# Fitting a Minibinder to Archaeal Rpo5

A tyrosine on a β-strand, with an arginine two positions along, sits at the heart of this site on Rpo5, a subunit of archaeal DNA-directed RNA polymerase. Our binder has 78 residues and three helices. Every structure and outcome here is computed, and none is measured.

Target sequence: MAEEAKKVDVLKHFLVPQHQILTKEEAQKLLETYNISPLQLPVILATDPVVKTIGAKPGDIIKITRKGKLGQTFYYRRVV

Starting binder: SDDDEDITEEDMDIIASAIMDGADAAADAAKGGGKIPPALRKLHKNTKAQAEETMKKLEKKYPKLAKKVKKKIAKKKR

This is the structural model for those sequences.
């Protein structure tokens, strides 16, 4: 198996789903769509390595996108 | 070279956390005792299955790395 200088980038692209910090408008639309408060979202700590990498802060809502067999799926977590 | 393949502890933490995100979200949603709407809970439950699939792909492509990631995941669950 050949080893490449950018192996860590390839692995992150392969293994780490996209994390997007929702804008205020996007977060509001999410909460309205599911008729929930932010407190009902599963949490993720501000100290989480992915959260730190994207610069998310407590109170942010993150949309996580995975590509699977049935196309893209999304889920959401609240930074605390 | 081995230097090009050096994956830092920080990178390992990022990878382990990303694999766990779906499982953690699903477990947290299950603990909510029904406070989370069924549609949202179902979405997070499906992400656990995807996290397991991702771990299988890692094991197949990079078995040595997969062992390290599993070890990191085990530590995070404590």
């Amino acid at each position: 198996m050949a080893e490449e200088a950018k192996k860590v980038d390839v692995l992150k692209h392969f293994l780490v789903p996209q994390h997007q910090i929702l804008t205020k408008e996007e977060a509001q639309k999410l909460l309205e769509t599911y008729n929930i408060s932010p407190l009902q979202l599963p949490v993720i700590l501000a100290t989480d390595p992915v959260v730190k990498t994207i610069g998310a802060k407590p109170g942010d809502i993150i949309k996580i996108t995975r590509k699977g067999k049935l196309g893209q799926t999304f889920y959401y977590r609240r930074v605390v | 070279s081995d230097d090009d393949e050096d994956i830092t502890e920080e990178d390992m933490d990022i990878i382990a956390s990303a694999i766990m995100d779906g499982a953690d979200a699903a477990a947290d949603a299950a603990k909510g005792g029904g406070k989370i709407p069924p549609a949202l809970r179902k979405l997070h439950k499906n992400t656990k299955a995807q996290a397991e699939e991702t771990m299988k792909k890692l094991e197949k492509k990079y078995p040595k790395l997969a062992k390290k990631v599993k070890k990191k995941i085990a530590k995070k669950k404590r």

Residues belong to the binder unless marked as the target's. Each variant is built on and compared with the current lead, initially the starting binder.

## The central strand and the binder's N-terminal loop

Problem: In helix 1, G22 makes a backbone hydrogen bond to target Y75. What would you expect from G22P?

Solution: Expect roughly unchanged binding, so the current lead stays. Proline loses the bond and only grazes target R66 and Y75, which suggests the bond contributes little.

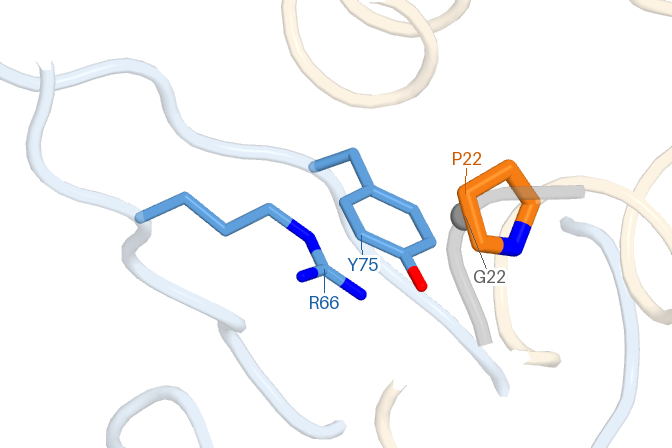
G22P beside target R66 and Y75, with the old residue gray, the new one orange and the target's residues blue. Only one of the repeated predictions is pictured each time, with dashes for its possible hydrogen bonds; the discussion ignores those that don't recur across predictions.

Problem: D3 has no stable contact, and I36 grazes target Q40. H44, in helix 2, rests on target P42 and Y75 and hydrogen-bonds to the backbone of target Y76. How would binding shift with D3P+I36L+H44Y?

Solution: It is predicted to strengthen, and this variant becomes the current lead. P3 meets target L11, L36 settles against target Q40, and Y44 keeps the hydrogen bond while adding packing against target Y76. Any of the three could be responsible.

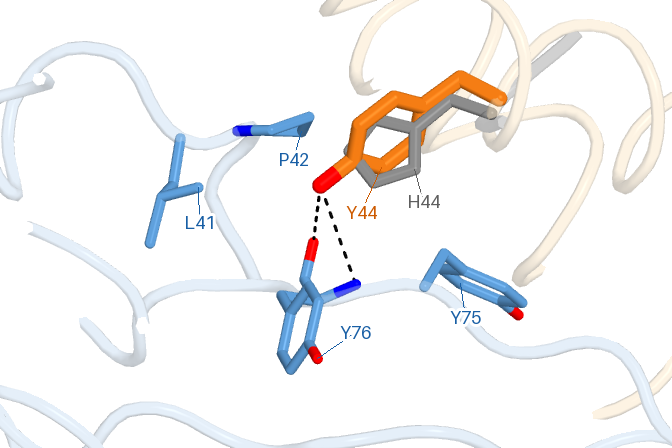
H44Y among target L41, P42, Y75 and Y76.

Problem: P3 now lies against target L11. With P3E, would the complex be more or less stable?

Solution: About equally stable, by prediction, and P3 stays. Glutamate finds no lasting partner, so the proline's contact seems dispensable.

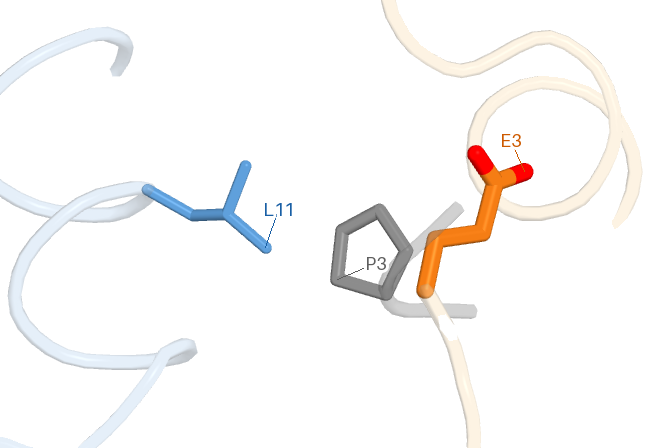
P3E with target L11.

Problem: Along helix 2, Y44 contacts target P42, Y75 and Y76, Q50 touches target R66 and hydrogen-bonds to target T73, and T54 grazes target L15 and R66. What would you expect from Y44H+Q50D+T54D?

Solution: Expect weaker binding, so we keep the current lead. D54 forms a salt bridge with target R66, but H44 loses target Y76 and D50 lacks the bond to target T73. Those losses may outweigh the new charge pair.

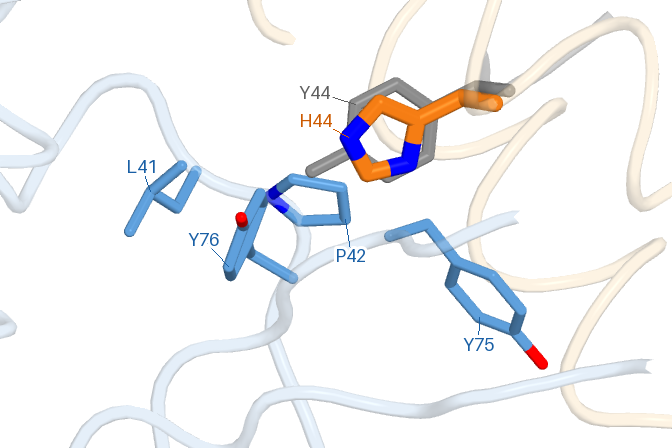
Y44H among target L41, P42, Y75 and Y76.

Problem: D6 sits near the like charge of target E4, G22 has its backbone bond to target Y75, and A51 makes no lasting contact. How would binding shift with D6A+G22P+A51G?

Solution: Predicted binding strengthens, and all three mutations carry forward. A6 brushes target E4 and V8, P22 brushes target Y75, and G51 stays out of contact. Relief of charge repulsion is a plausible cause, although D6A is not isolated here.

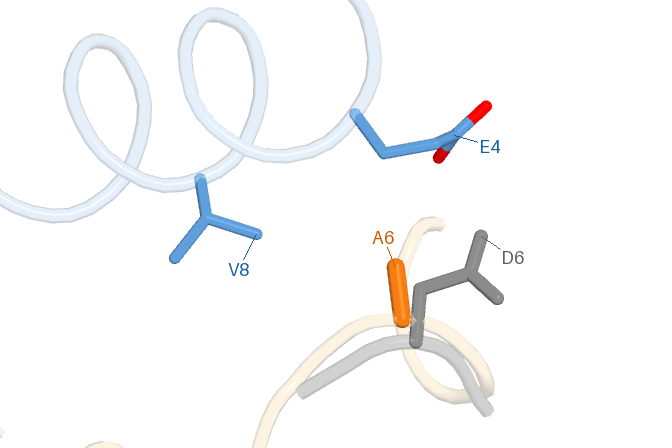
D6A beside target E4 and V8.

## The target's arginines and N-terminal helix

Problem: Q50 leans on target R66 and hydrogen-bonds to target T73. Would Q50D make the complex more or less stable?

Solution: More stable in the model, and D50 joins the current lead. It keeps both contacts and adds a salt bridge to target R66, so complementary charge probably helps. The earlier setback involving Q50D therefore seems to depend on its companion mutations or the older background.

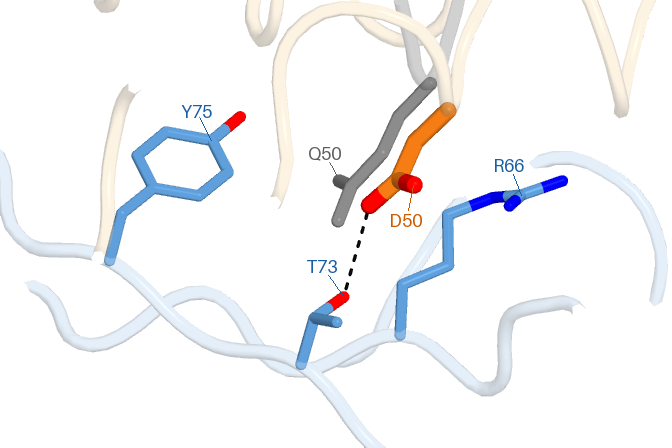
Q50D with target R66, T73 and Y75.

Problem: A6 brushes target E4 and V8. In helix 2, A39 rests on target Y34, and K57 lies against target F14 near the like charge of target R66. What would you expect from A6L+A39E+K57E?

Solution: Expect weaker binding, and the variant is set aside. L6 fits against target E4 and V8, and E57 pairs with target K69. However, E39 scarcely reaches target Y34 and D50 loses its salt bridge, so one or both new glutamates may be costly.

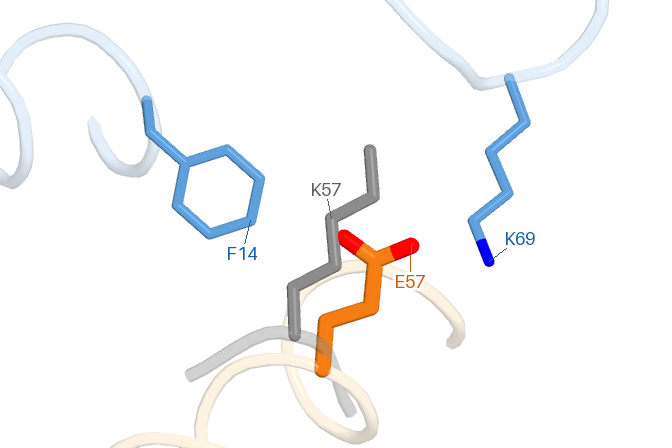
K57E with target F14 and K69.

Problem: D21, in helix 1, lies against target Y75, hydrogen-bonds to it and forms a salt bridge with target R77. How would binding shift with D21N?

Solution: It is predicted to weaken sharply, so D21 stays. The variant cannot be placed reliably on the target. Asparagine is similar in size but neutral, which suggests that the charge facing target R77 anchors the interface.

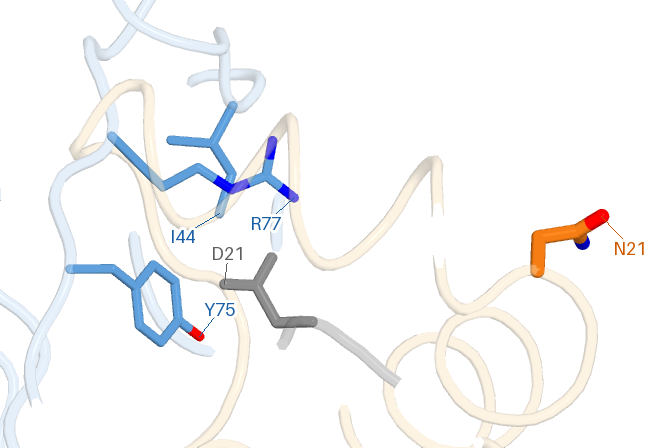
D21N overlaid on the earlier design's pose, with target I44, Y75 and R77.

Problem: S1, at the binder's tip, hydrogen-bonds to target K7. With S1A, would the complex be more or less stable?

Solution: Less stable, as computed, and we keep serine. Alanine only skims target K7, and the missing hydrogen bond is the likely cost.

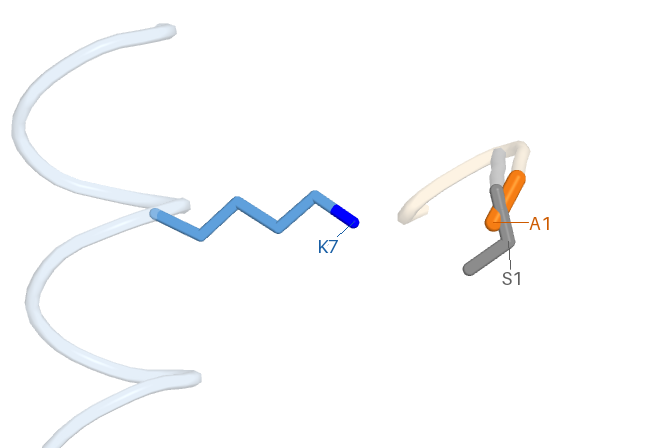
S1A beside target K7.

Problem: In helix 1, A18 touches target V16 and D24 grazes target R77. In helix 2, E53 forms a salt bridge with target R66. What would you expect from A18V+D24W+E53S?

Solution: Expect weaker binding, leaving the current lead unchanged. V18 adds contact with target P17 and a backbone bond to target R66, while W24 hardly engages. Both positions 50 and 53 lose their salt bridges to target R66, which may outweigh the gains.

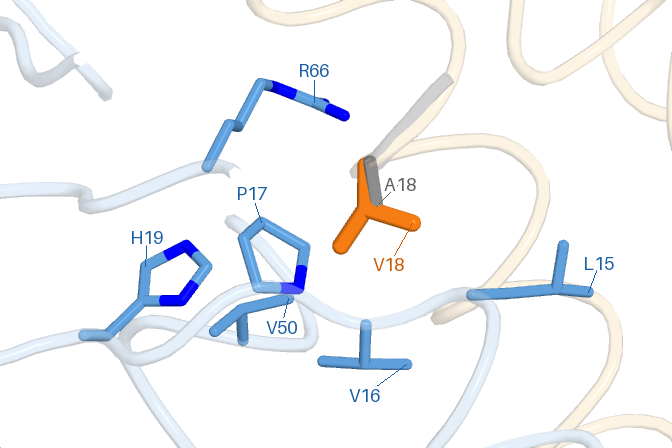
A18V among target L15, V16, P17, H19, V50 and R66.

## Nonpolar patches at target P49 and V8

Problem: In helix 1, I15 contacts target L15 and S17 sits against target P49, while the loop residue G34 has no regular partner. How would binding shift with I15V+S17P+G34R?

Solution: Predicted binding falls steeply, and none is kept. V15 holds its contact and R34 reaches target Q40, but positions 13, 14 and 17 all lose target P49. Proline may distort the helix here, though its effect is not separated from the others.

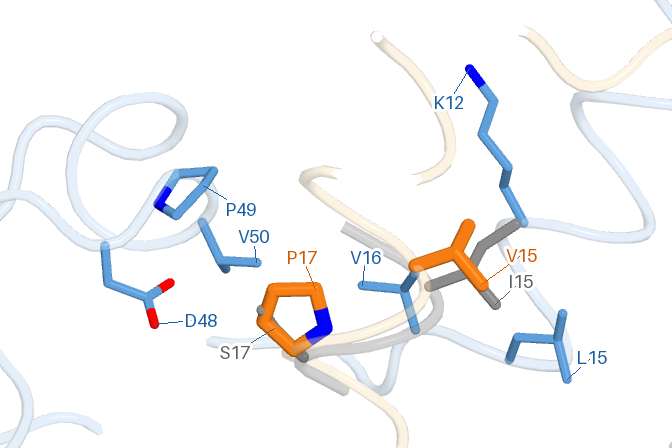
I15V+S17P with target K12, L15, V16, D48, P49 and V50.

Problem: Consider S17 alone, still against target P49. Would S17Q make the complex more or less stable?

Solution: Much less stable, by prediction, so serine remains. Glutamine lies against target D48 instead of target P49. Both replacements at this position lose the same contact, suggesting a close fit that suits serine.

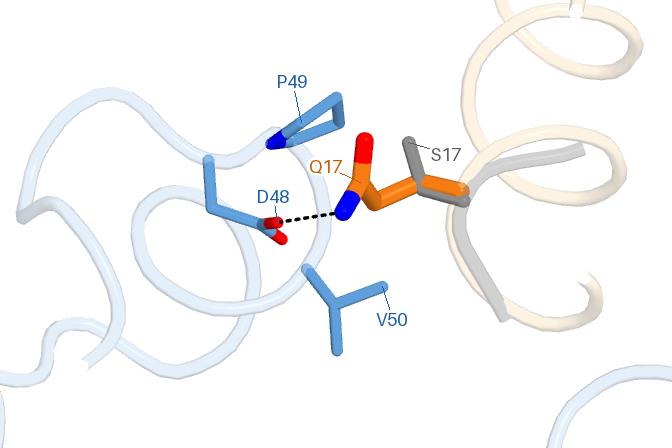
S17Q beside target D48, P49 and V50.

Problem: In the N-terminal loop, A6 only brushes target E4 and V8. What would you expect from A6L alone?

Solution: Expect stronger binding, and this becomes the current lead. Leucine nestles against both residues, probably burying more nonpolar surface without the repulsion that aspartate brought. This also points to the glutamates as the trouble in A6L+A39E+K57E.

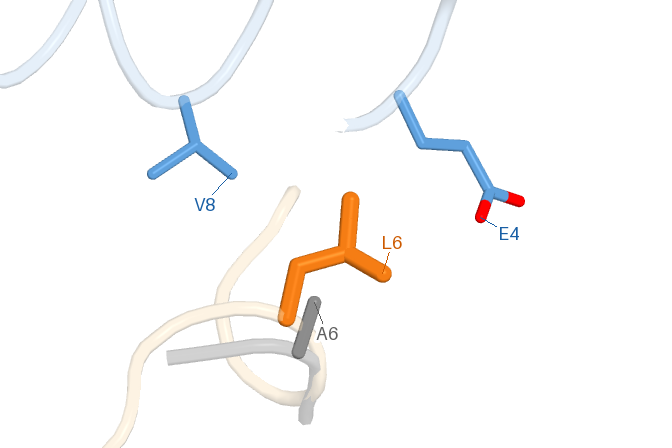
A6L beside target E4 and V8.

## The contact faces of the binder's helices

Problem: A25 in helix 1 sits against target Y75 and R77, E53 grazes target K69, and L65 in helix 3 contacts target L11. How would binding shift with A25L+E53L+L65I?

Solution: It is predicted to weaken greatly, and the current lead stands. No dependable arrangement of the complex emerges, so there are no new contacts to read. Crowding at position 25 is one possible cause.

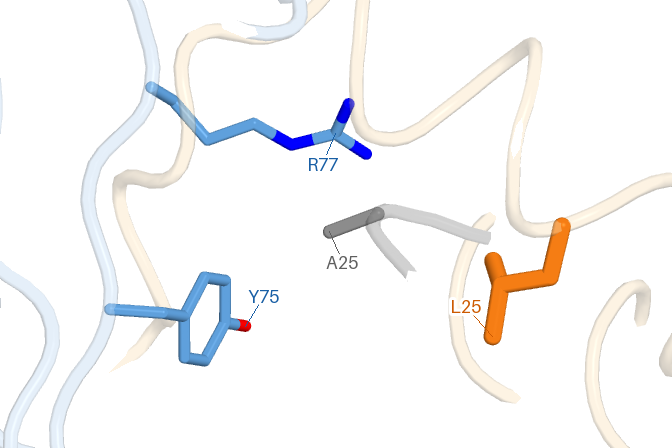
A25L overlaid on the earlier design's pose, with target Y75 and R77.

Problem: L6 contacts target E4 and V8, D11 in helix 1 forms a salt bridge with target K12, and the loop residue Y62 rests on target L11. With L6F+D11N+Y62K, would the complex be more or less stable?

Solution: Far less stable in the model, so the variant is dropped. F6 disengages, N11 moves to target V10, and K62 moves to target F14. Losing a charge pair and two nonpolar contacts together probably loosens the hold on the target's N-terminal helix.

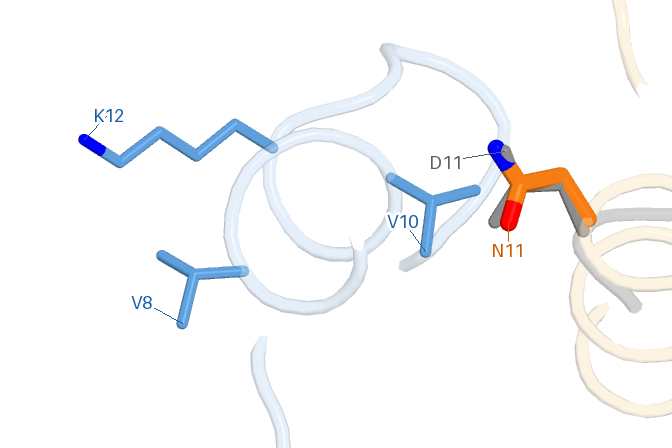
D11N with target V8, V10 and K12.

Problem: T47, in helix 2, lies against target T73 and Y75. What would you expect from T47Q?

Solution: Expect much weaker binding, so threonine stays. Glutamine hydrogen-bonds to target T73 and still touches target Y75, but P22, A39 and L43 lose their contacts with target Y75, Y34 and Y76, respectively. The longer side chain may wedge the surfaces apart.

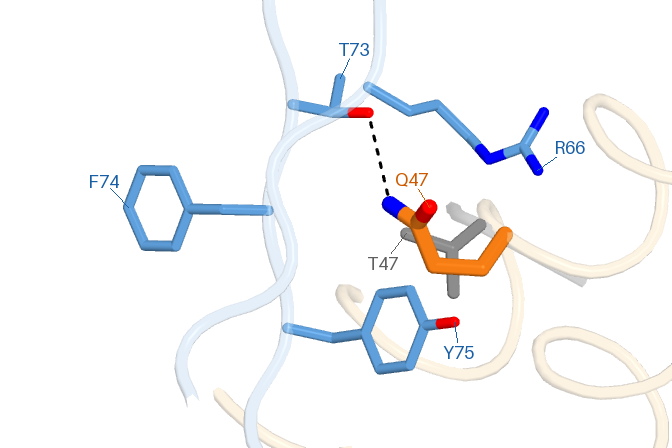
T47Q among target R66, T73, F74 and Y75.

Problem: L65 reaches from helix 3 to target L11. How would binding shift with L65T?

Solution: Computed binding weakens, and we keep leucine. Threonine hardly reaches target L11, and P3 loses that residue too. A shorter, more polar side chain seems to cover this hydrophobic spot less well.

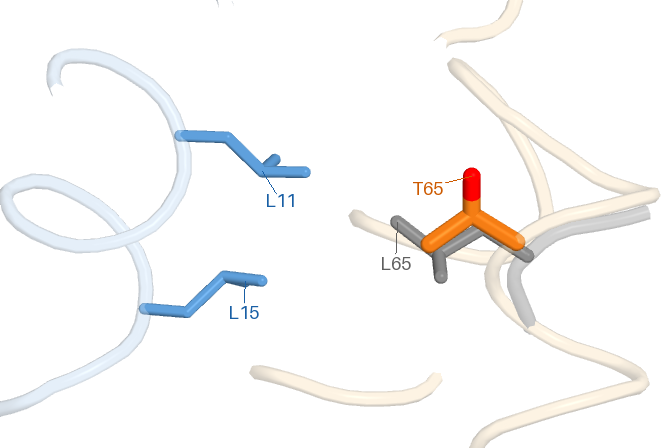
L65T with target L11 and L15.

Problem: A25 tucks against target Y75 and R77. Would A25M make the complex more or less stable?

Solution: Far less stable, as modelled, and alanine remains. Methionine keeps both contacts and adds target P42, but S17 loses target P49 and P22 loses target Y75. Its bulk probably displaces helix 1, which would also fit the variant containing A25L.

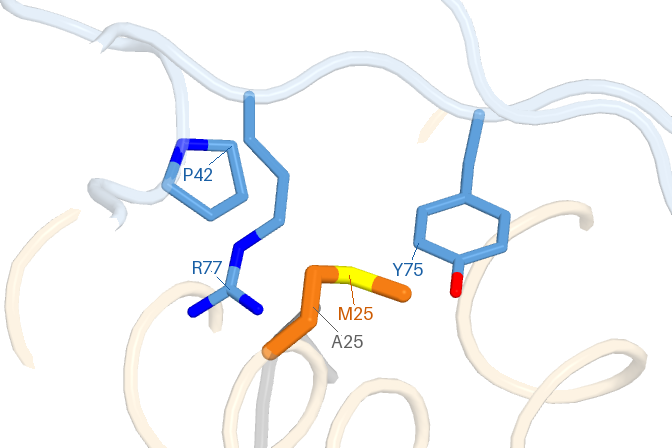
A25M with target P42, Y75 and R77.

Problem: The loop residue L36 lies against target Q40. In helix 2, E53 grazes target K69 and L58 contacts target L15. What would you expect from L36I+E53W+L58I?

Solution: Expect far weaker binding, and the current lead is unchanged. The binder finds no trustworthy placement, so contacts cannot explain the result. Every variant replacing E53 fares worse, but each also carries other mutations.

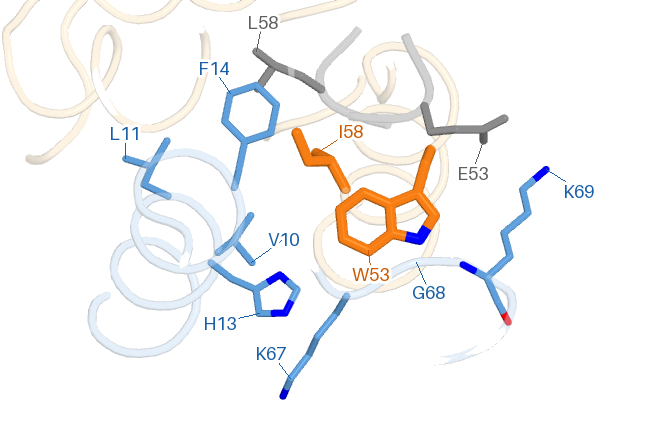
E53W+L58I overlaid on the earlier design's pose, with target residues including L11, F14 and K69.

## The whole interface

The best design overall is the one produced by the single mutation A6L. It differs from the start by D3P+D6L+G22P+I36L+H44Y+Q50D+A51G, has a confidently modelled interface, and is predicted to bind far better.

Final binder: SDPDELITEEDMDIIASAIMDPADAAADAAKGGGKLPPALRKLYKNTKADGEETMKKLEKKYPKLAKKVKKKIAKKKR

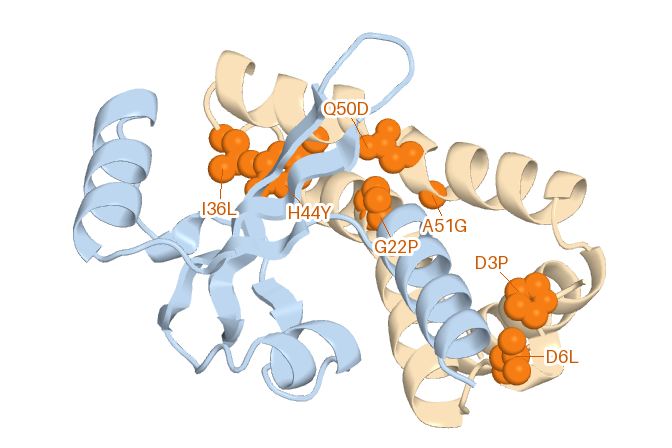
The final complex, with the target pale blue, the binder pale orange and the side chains that differ from the start as orange spheres.

What, then, does Rpo5 want from a binder? The predictions favor aspartates facing its arginines: D21 at target R77 and D50 at target R66. Each outperforms a neutral amide in a single-mutation comparison, although D50's salt bridge does not persist in the final model.

Around target Y75 and P49, they favor compact side chains at S17, A25 and T47. Nearby, Y44 spans target P42, Y75 and Y76, though its benefit is never isolated. At the target's N-terminal helix, they favor leucines at positions 6 and 65, covering target V8 and L11, and a hydrogen bond from S1 to target K7.

They argue against neutralizing D21, putting a small polar residue at position 65 and, less certainly, placing an acid beside target E4. They also strongly disfavor long side chains at positions 17, 25 and 47, where a new local interaction comes at the cost of existing ones.